# A nanobody against a Polaromonas DUF2958 protein

A lysine on one strand of the target, a DUF2958 domain-containing protein from an unclassified Polaromonas, is the landmark of this site. The starting nanobody meets it with a salt bridge and hydrogen bonds from CDR3, while CDR1 and CDR2 rest on nearby aromatic residues and loops. All structures and binding effects here are model predictions, not experimental findings.

Target sequence: MFGFTASCVGRGWSEDRSRPSQDVREKDSMKLHDEIKKRCEQYPLHSQQNVADPMLCAKLFFPLGSGAWYVAEYNPITFEAFGYVSGMDVDEWGYFSVAELLEVKVAGVFSIEVSLHFSSRPASELGILR

Starting nanobody: QVQLQESGGGLVQAGGSLRLSCAASRSNFIILIMNWYRQPPGMQRELVATIKDDDITYYADSVKGRFTISRDRARNTVYLQMNSLKPEDTGVYYCNAKVESGDTGRNYHYWGQGTQVTVSS

Predicted starting complex, target first:
């Protein structure tokens, strides 16, 4: 099982003056978790274990680089997810920690985001086969 | 498939201005993140500016206050306005986009071919 580690650090970055305060960034992280929890409430961990074409209920991504996490199952108490990870070392199904993803900050300003445009759909629609 | 096309590069004297454009090919997609990178002669590619889907922007310290990133959603185009140009700004400028397919919801990550910017003293 591969965990996420941010590897795009190493360049000088600065925030635009329109960047929200630290209090807003903390509230944004809580809003992101609430969004994932709501989107995935029908699909607790292991709920799609015997499903050939599981539903993907949420998508997380990193603004820099190619990483994306498509969530199929989620436990909002333990923050453990099962889904498809693409754009990292290996594209594969696996378990990952939403808590670890939501704590990622690169250059103090880049964080994992939740796609607000993503609607639940079968993995096969994305060309993802189990 | 999305293709990114940069334009607006060229030769300009120090203190001058250029506006770069990065147009995405017409398709059913959403630009989630647009980045401008540059590669100075003999050096590694470096991030210059970022614009997110919510229009929050980020700039490298070396360009802050001189460069402005913006977008025209109707034209699927992102711009980099470069003012008060210095010889140190010389390099190949690349646009880089992370997009979401409107048809499938899948993320894709694309690079443009680059446009040369040369700032003479």

Residues are numbered sequentially along each chain, without an antibody numbering scheme. Every change is made in the nanobody, on the best design so far, and judged against that design.

## CDR2 and the middle of CDR3

Tyr58 in CDR2 lies against the target's Val109 and Phe110. Does Tyr58→Trp raise, lower or preserve binding?

Prediction: It roughly preserves it, and Tyr58 stays. Tryptophan touches the same two residues, so this greasy patch seems to accept a larger ring without rewarding it.

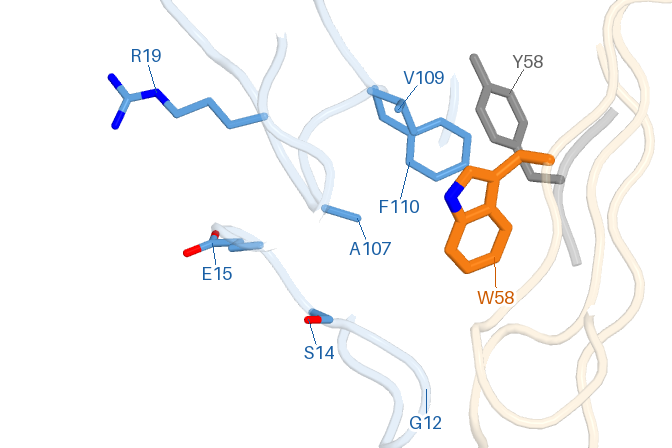
Tyr58→Trp beside the target's Val109 and Phe110, with the old side chain gray, the new one orange and target residues blue. In every panel, a dashed line is a polar contact in that particular model; the discussion ignores those that don't recur across predictions.

Thr104 in CDR3 makes a backbone hydrogen bond to the target's Arg121. How does Thr104→Leu fare?

Prediction: It fares far worse and is dropped. The model cannot place the nanobody reliably. A backbone bond needs no particular side chain, so the contacts do not explain this; leucine may fit the loop poorly.

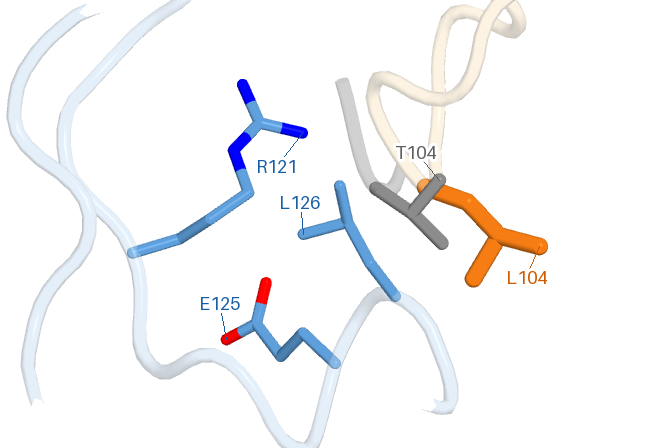
Thr104→Leu near the target's Arg121, Glu125 and Leu126.

Ile33 in CDR1 touches the target's Pro63, and Tyr58 covers its Val109 and Phe110. Would you keep or drop Ile33→Val + Tyr58→Asn?

Prediction: Drop it; binding suffers. Val33 still reaches Pro63, while Asn58 keeps Phe110 and trades Val109 for the target's Trp13. Losing the aromatic cover is a plausible cause, though this design cannot separate the changes.

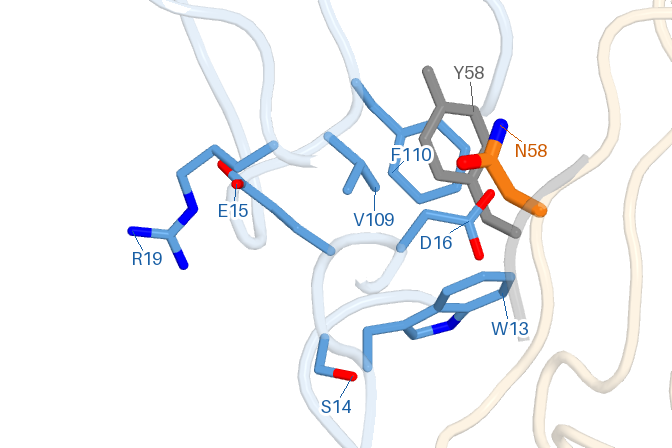
Tyr58→Asn with the target's Trp13, Val109 and Phe110.

Thr104 bonds to the target's Arg121, and Arg106, also in CDR3, lies against its Leu126 and hydrogen-bonds to that residue's backbone. Is it true that Thr104→Ile + Arg106→Met would impair recognition?

Prediction: True, so both are discarded. Ile104 retains the backbone bond. Met106 touches the target's Tyr70 and Leu126 but cannot replace arginine's hydrogen bond. That loss may matter, as may the extra bulk at 104.

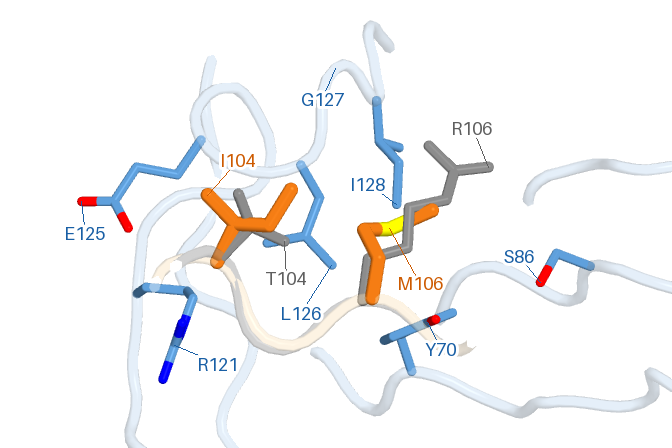
Thr104→Ile + Arg106→Met among the target's Tyr70, Arg121 and Leu126.

## The His117 loop and the Lys59 strand

Asp53 in CDR2 hydrogen-bonds to the target's His117. What does Asp53→Glu do to binding?

Prediction: It raises it, and Glu53 is carried forward. Glutamate keeps the hydrogen bond and also rests against the histidine. Its extra methylene probably lets the same acidic group approach more comfortably.

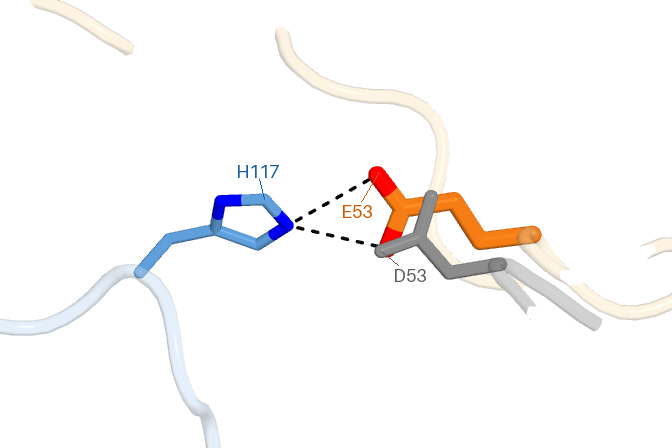
Asp53→Glu next to the target's His117.

Tyr58 now touches the target's Ala107, Val109 and Phe110. The nanobody's Asn107, in CDR3, lies against and hydrogen-bonds to the target's Lys59, with a backbone bond to its Tyr70. How does Tyr58→Gln + Asn107→Ile compare with the best design so far?

Prediction: It does far worse, with no dependable binding arrangement, and is set aside. Glutamine gives up an aromatic face, and isoleucine's side chain cannot hydrogen-bond to lysine. Either or both could be responsible.

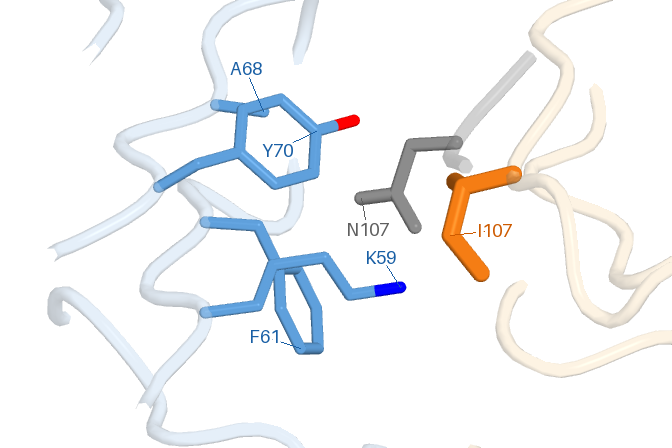
Asn107→Ile, overlaid on the earlier design's pose, near the target's Lys59 and Tyr70.

## Around Phe61 and Pro63

Ile33 still sits on the target's Pro63. Is Ile33→Val, on its own, one to keep or drop?

Prediction: Keep it; binding improves. Valine holds the proline contact, while the nanobody's Lys98 moves from Pro63 to the target's Ser66. The smaller side chain may simply fit better. This suggests Asn58 was the liability in the earlier pair, although that design lacked Glu53.

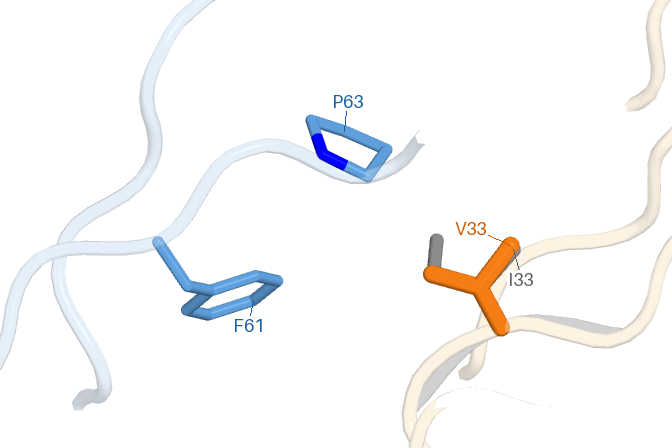
Ile33→Val beside the target's Phe61 and Pro63.

Asn35 in CDR1 only grazes the target's Pro63 and Leu64. Asn35→Asp would impair recognition: true or not?

Prediction: True, and Asn35 stays. Aspartate makes equally little contact. The nanobody's Arg106 gains a salt bridge to the target's Asp91, but its Lys98 loses hydrogen bonds to the target's backbone at Phe62 and Gly67. A charge beside nonpolar residues may be costly, or may distract Lys98.

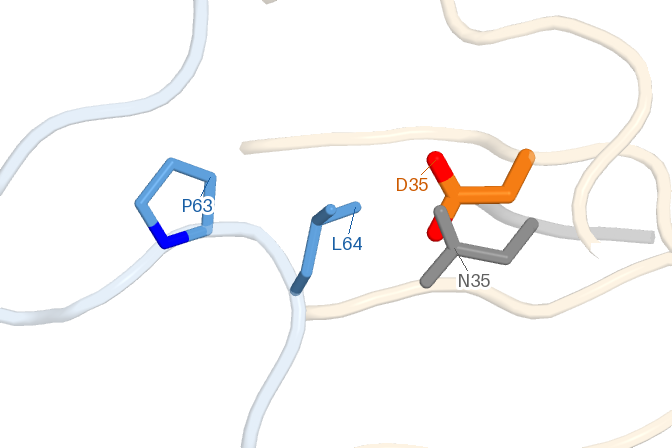
Asn35→Asp near the target's Pro63 and Leu64.

At the same lightly engaged position, does Asn35→Tyr raise, lower or preserve binding?

Prediction: Binding is about the same, so tyrosine is not adopted. It reaches the backbone of the target's Pro63 with a hydrogen bond, but the nanobody's framework Leu47 loses contact with the target's Leu64 and Phe110. Gain and loss may cancel.

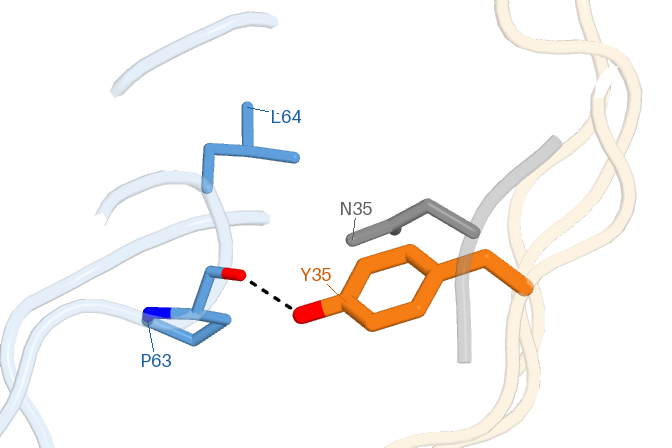
Asn35→Tyr with the target's Pro63 and Leu64.

Leu32 in CDR1 rests on the target's Phe61. Lys98 in CDR3 touches the target's Ser66 and hydrogen-bonds to its backbone at Phe62, Gly65 and Gly67. How does Leu32→His + Lys98→Leu fare?

Prediction: It fares better, and both changes go forward. His32 stays on Phe61, while Leu98 gives up the hydrogen bonds and settles against Phe61 and Pro63. Covering those rings with leucine may be worth more than lysine's bonds, which carry the cost of shielding a charge from water. Neither change is tested alone.

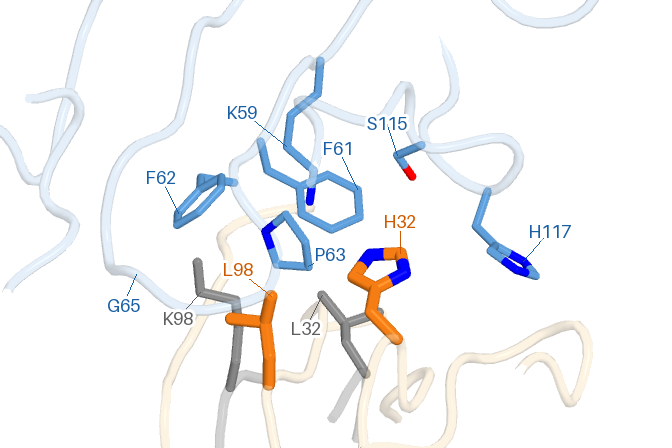
Leu32→His + Lys98→Leu around the target's Phe61, Phe62 and Pro63.

## From Lys59 across to His117

The nanobody's Tyr59, in CDR2, just brushes the target's Trp13. Glu100 in CDR3 lies against the target's Lys59, forms a salt bridge with it and hydrogen-bonds to the target's Ser115. Would you keep Tyr59→Leu + Glu100→Asp?

Prediction: Drop it; binding suffers badly. Leu59 has no lasting target contact. Asp100 keeps the salt bridge but loses the close fit against lysine and the bond to Ser115. Aspartate may be too short to serve both partners, though the change at 59 could also contribute.

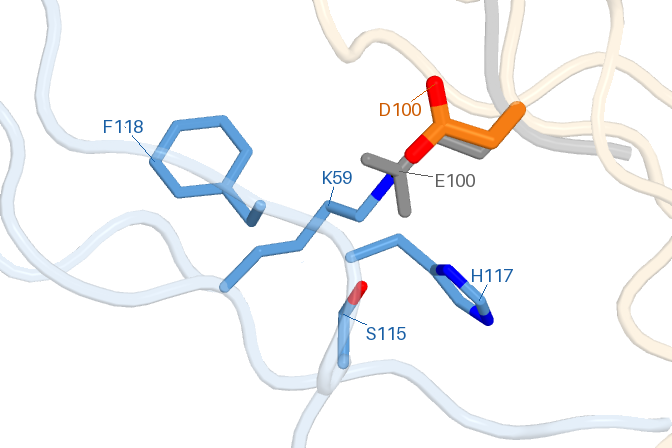
Glu100→Asp near the target's Lys59 and Ser115.

Ile30 in CDR1 leans on the target's His117. Is it true that Ile30→Val would impair recognition?

Prediction: Not true; recognition stays about steady, and Ile30 remains. Valine still touches His117, and the nanobody's Glu100 gains contacts with that histidine and the backbone of the target's Phe118. Isoleucine's extra carbon appears dispensable.

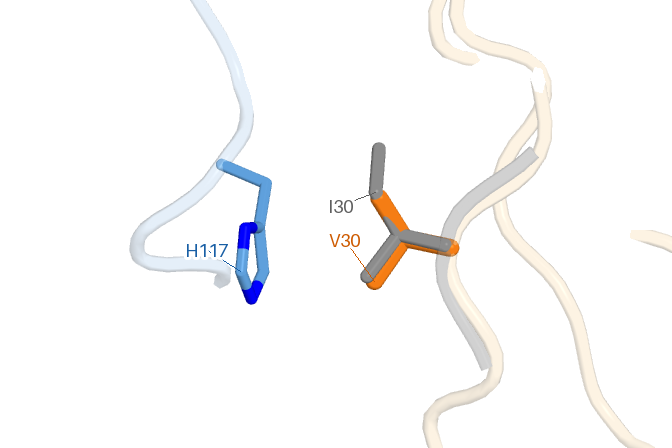
Ile30→Val against the target's His117.

Glu100 and Asn107 both engage the target's Lys59, and Glu100 also bonds to its Ser115. Which way does Glu100→Trp + Asn107→Ala move binding?

Prediction: It lowers it sharply, and the pair is rejected. No trustworthy complex emerges. The lysine loses both polar side-chain partners and is offered a bulky ring, a likely explanation that does not divide the blame.

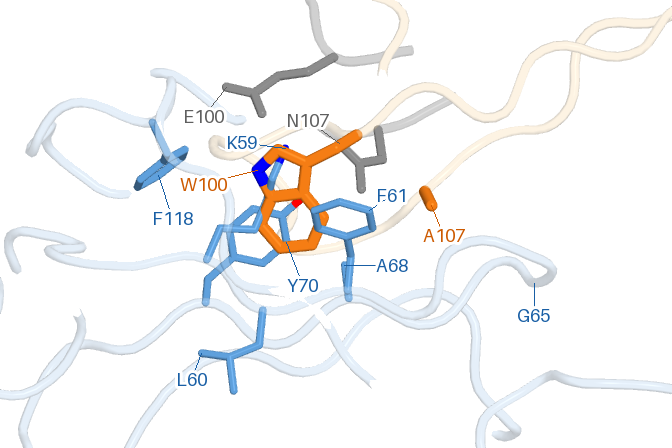
Glu100→Trp + Asn107→Ala, overlaid on the earlier design's pose, near the target's Lys59, Phe61 and Tyr70.

Glu53 touches and hydrogen-bonds to the target's His117, while Leu98 covers its Phe61 and Pro63. How does Glu53→Tyr + Leu98→Phe fare?

Prediction: It fares worse and is not kept. Phe98 has the same partners as leucine, but Tyr53 finds no stable contact. The nanobody shifts, taking its Ile30 off His117 and its Val33 off Pro63. The lost histidine bond or crowding by the larger rings could be the cause.

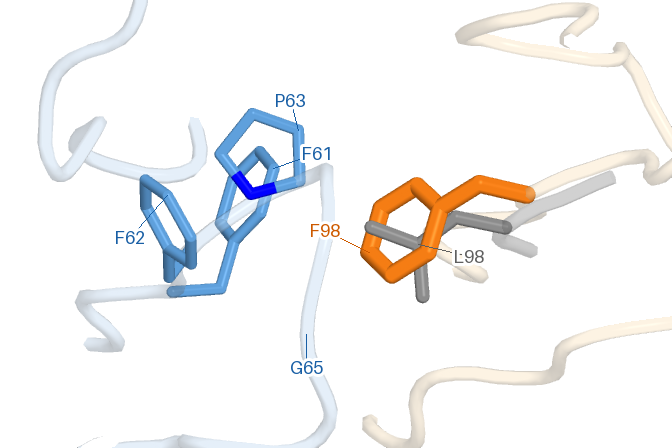
Leu98→Phe among the target's Phe61, Pro63 and Gly65.

## CDR1 and the later stretch of CDR3

His32 sits on the target's Phe61, and His109 in CDR3 hydrogen-bonds to the backbone of its Gly65. Keep or drop His32→Leu + His109→Asn?

Prediction: Keep it; binding improves. Both contacts survive. The nanobody's Thr104 now touches the target's Glu125, and its Asn107 regains the backbone bond to the target's Tyr70. Leucine may suit the phenyl ring better, or compact asparagine may help CDR3 settle. Either way, the gain from Leu98 and His32 together does not leave the design dependent on His32.

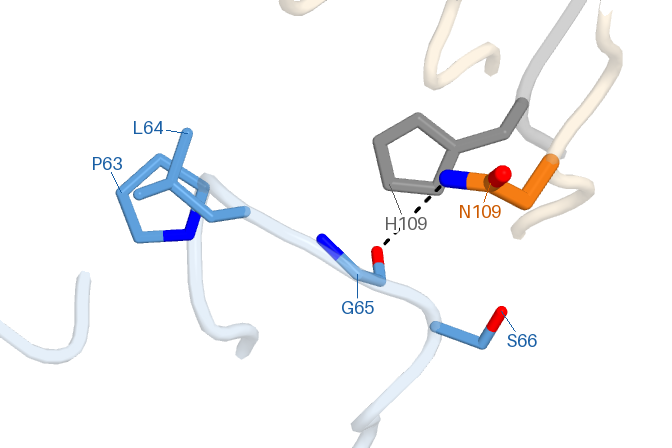
His109→Asn beside the target's Gly65 and Ser66.

Thr104 now has both its backbone bond to the target's Arg121 and that contact with Glu125. Thr104→Ser would impair recognition: true?

Prediction: Not true; recognition barely moves, and Thr104 stays. Serine keeps the backbone bond and loses the Glu125 contact, which therefore seems minor. With the leucine and isoleucine designs, this suggests a preference for small polar side chains here.

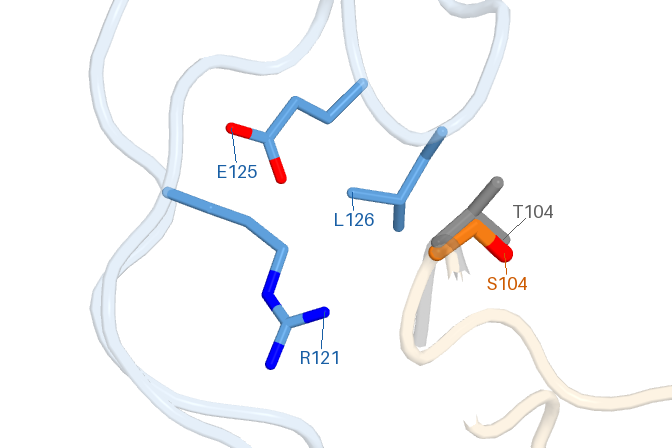
Thr104→Ser near the target's Arg121 and Glu125.

## The whole interface

The best design overall carries Ile33→Val + Asp53→Glu + Lys98→Leu + His109→Asn, with Leu32 restored. It is predicted to bind far better than the starting nanobody, through a confidently modelled interface.

Final nanobody: QVQLQESGGGLVQAGGSLRLSCAASRSNFIILVMNWYRQPPGMQRELVATIKEDDITYYADSVKGRFTISRDRARNTVYLQMNSLKPEDTGVYYCNALVESGDTGRNYNYWGQGTQVTVSS

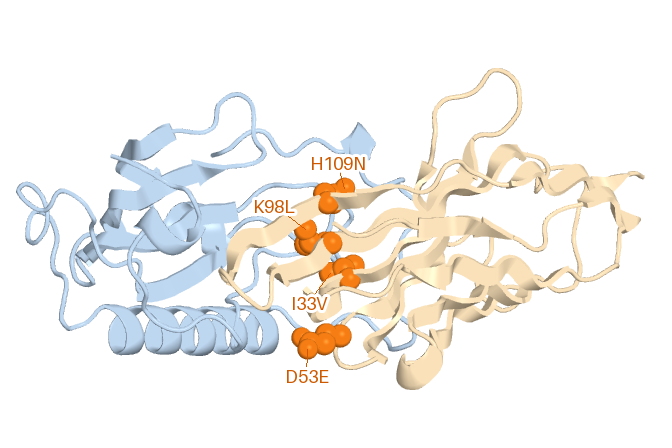
The final complex, with the target pale blue, the nanobody pale orange and side chains that differ from the start as orange spheres.

What does this target want from a binder? The predictions favor polar partners for its Lys59: Glu100, long enough to reach the target's Ser115 too, and Asn107. They favor moderately sized nonpolar side chains over its Phe61 and Pro63, supplied by Leu32, Val33 and Leu98. Its His117 suits glutamate at 53 with isoleucine or valine at 30, and its Val109 and Phe110 suit an aromatic ring at 58.

Around this core, the favored design has threonine at 104, where serine also serves, and Asn109 bonded to the target's Gly65. Its Arg106 reaches the target's Asp91 and Leu126. Leu47, Thr50 and Lys52 are never varied, but contact the target's Phe110 or Glu113.

The predictions argue against leucine at 104 and aspartate at 35. With less certainty, because these changes come in pairs, they also discourage shortening or replacing Glu100, removing polar side chains at 106 or 107, putting an amide at 58, and placing large rings at 53 and 98.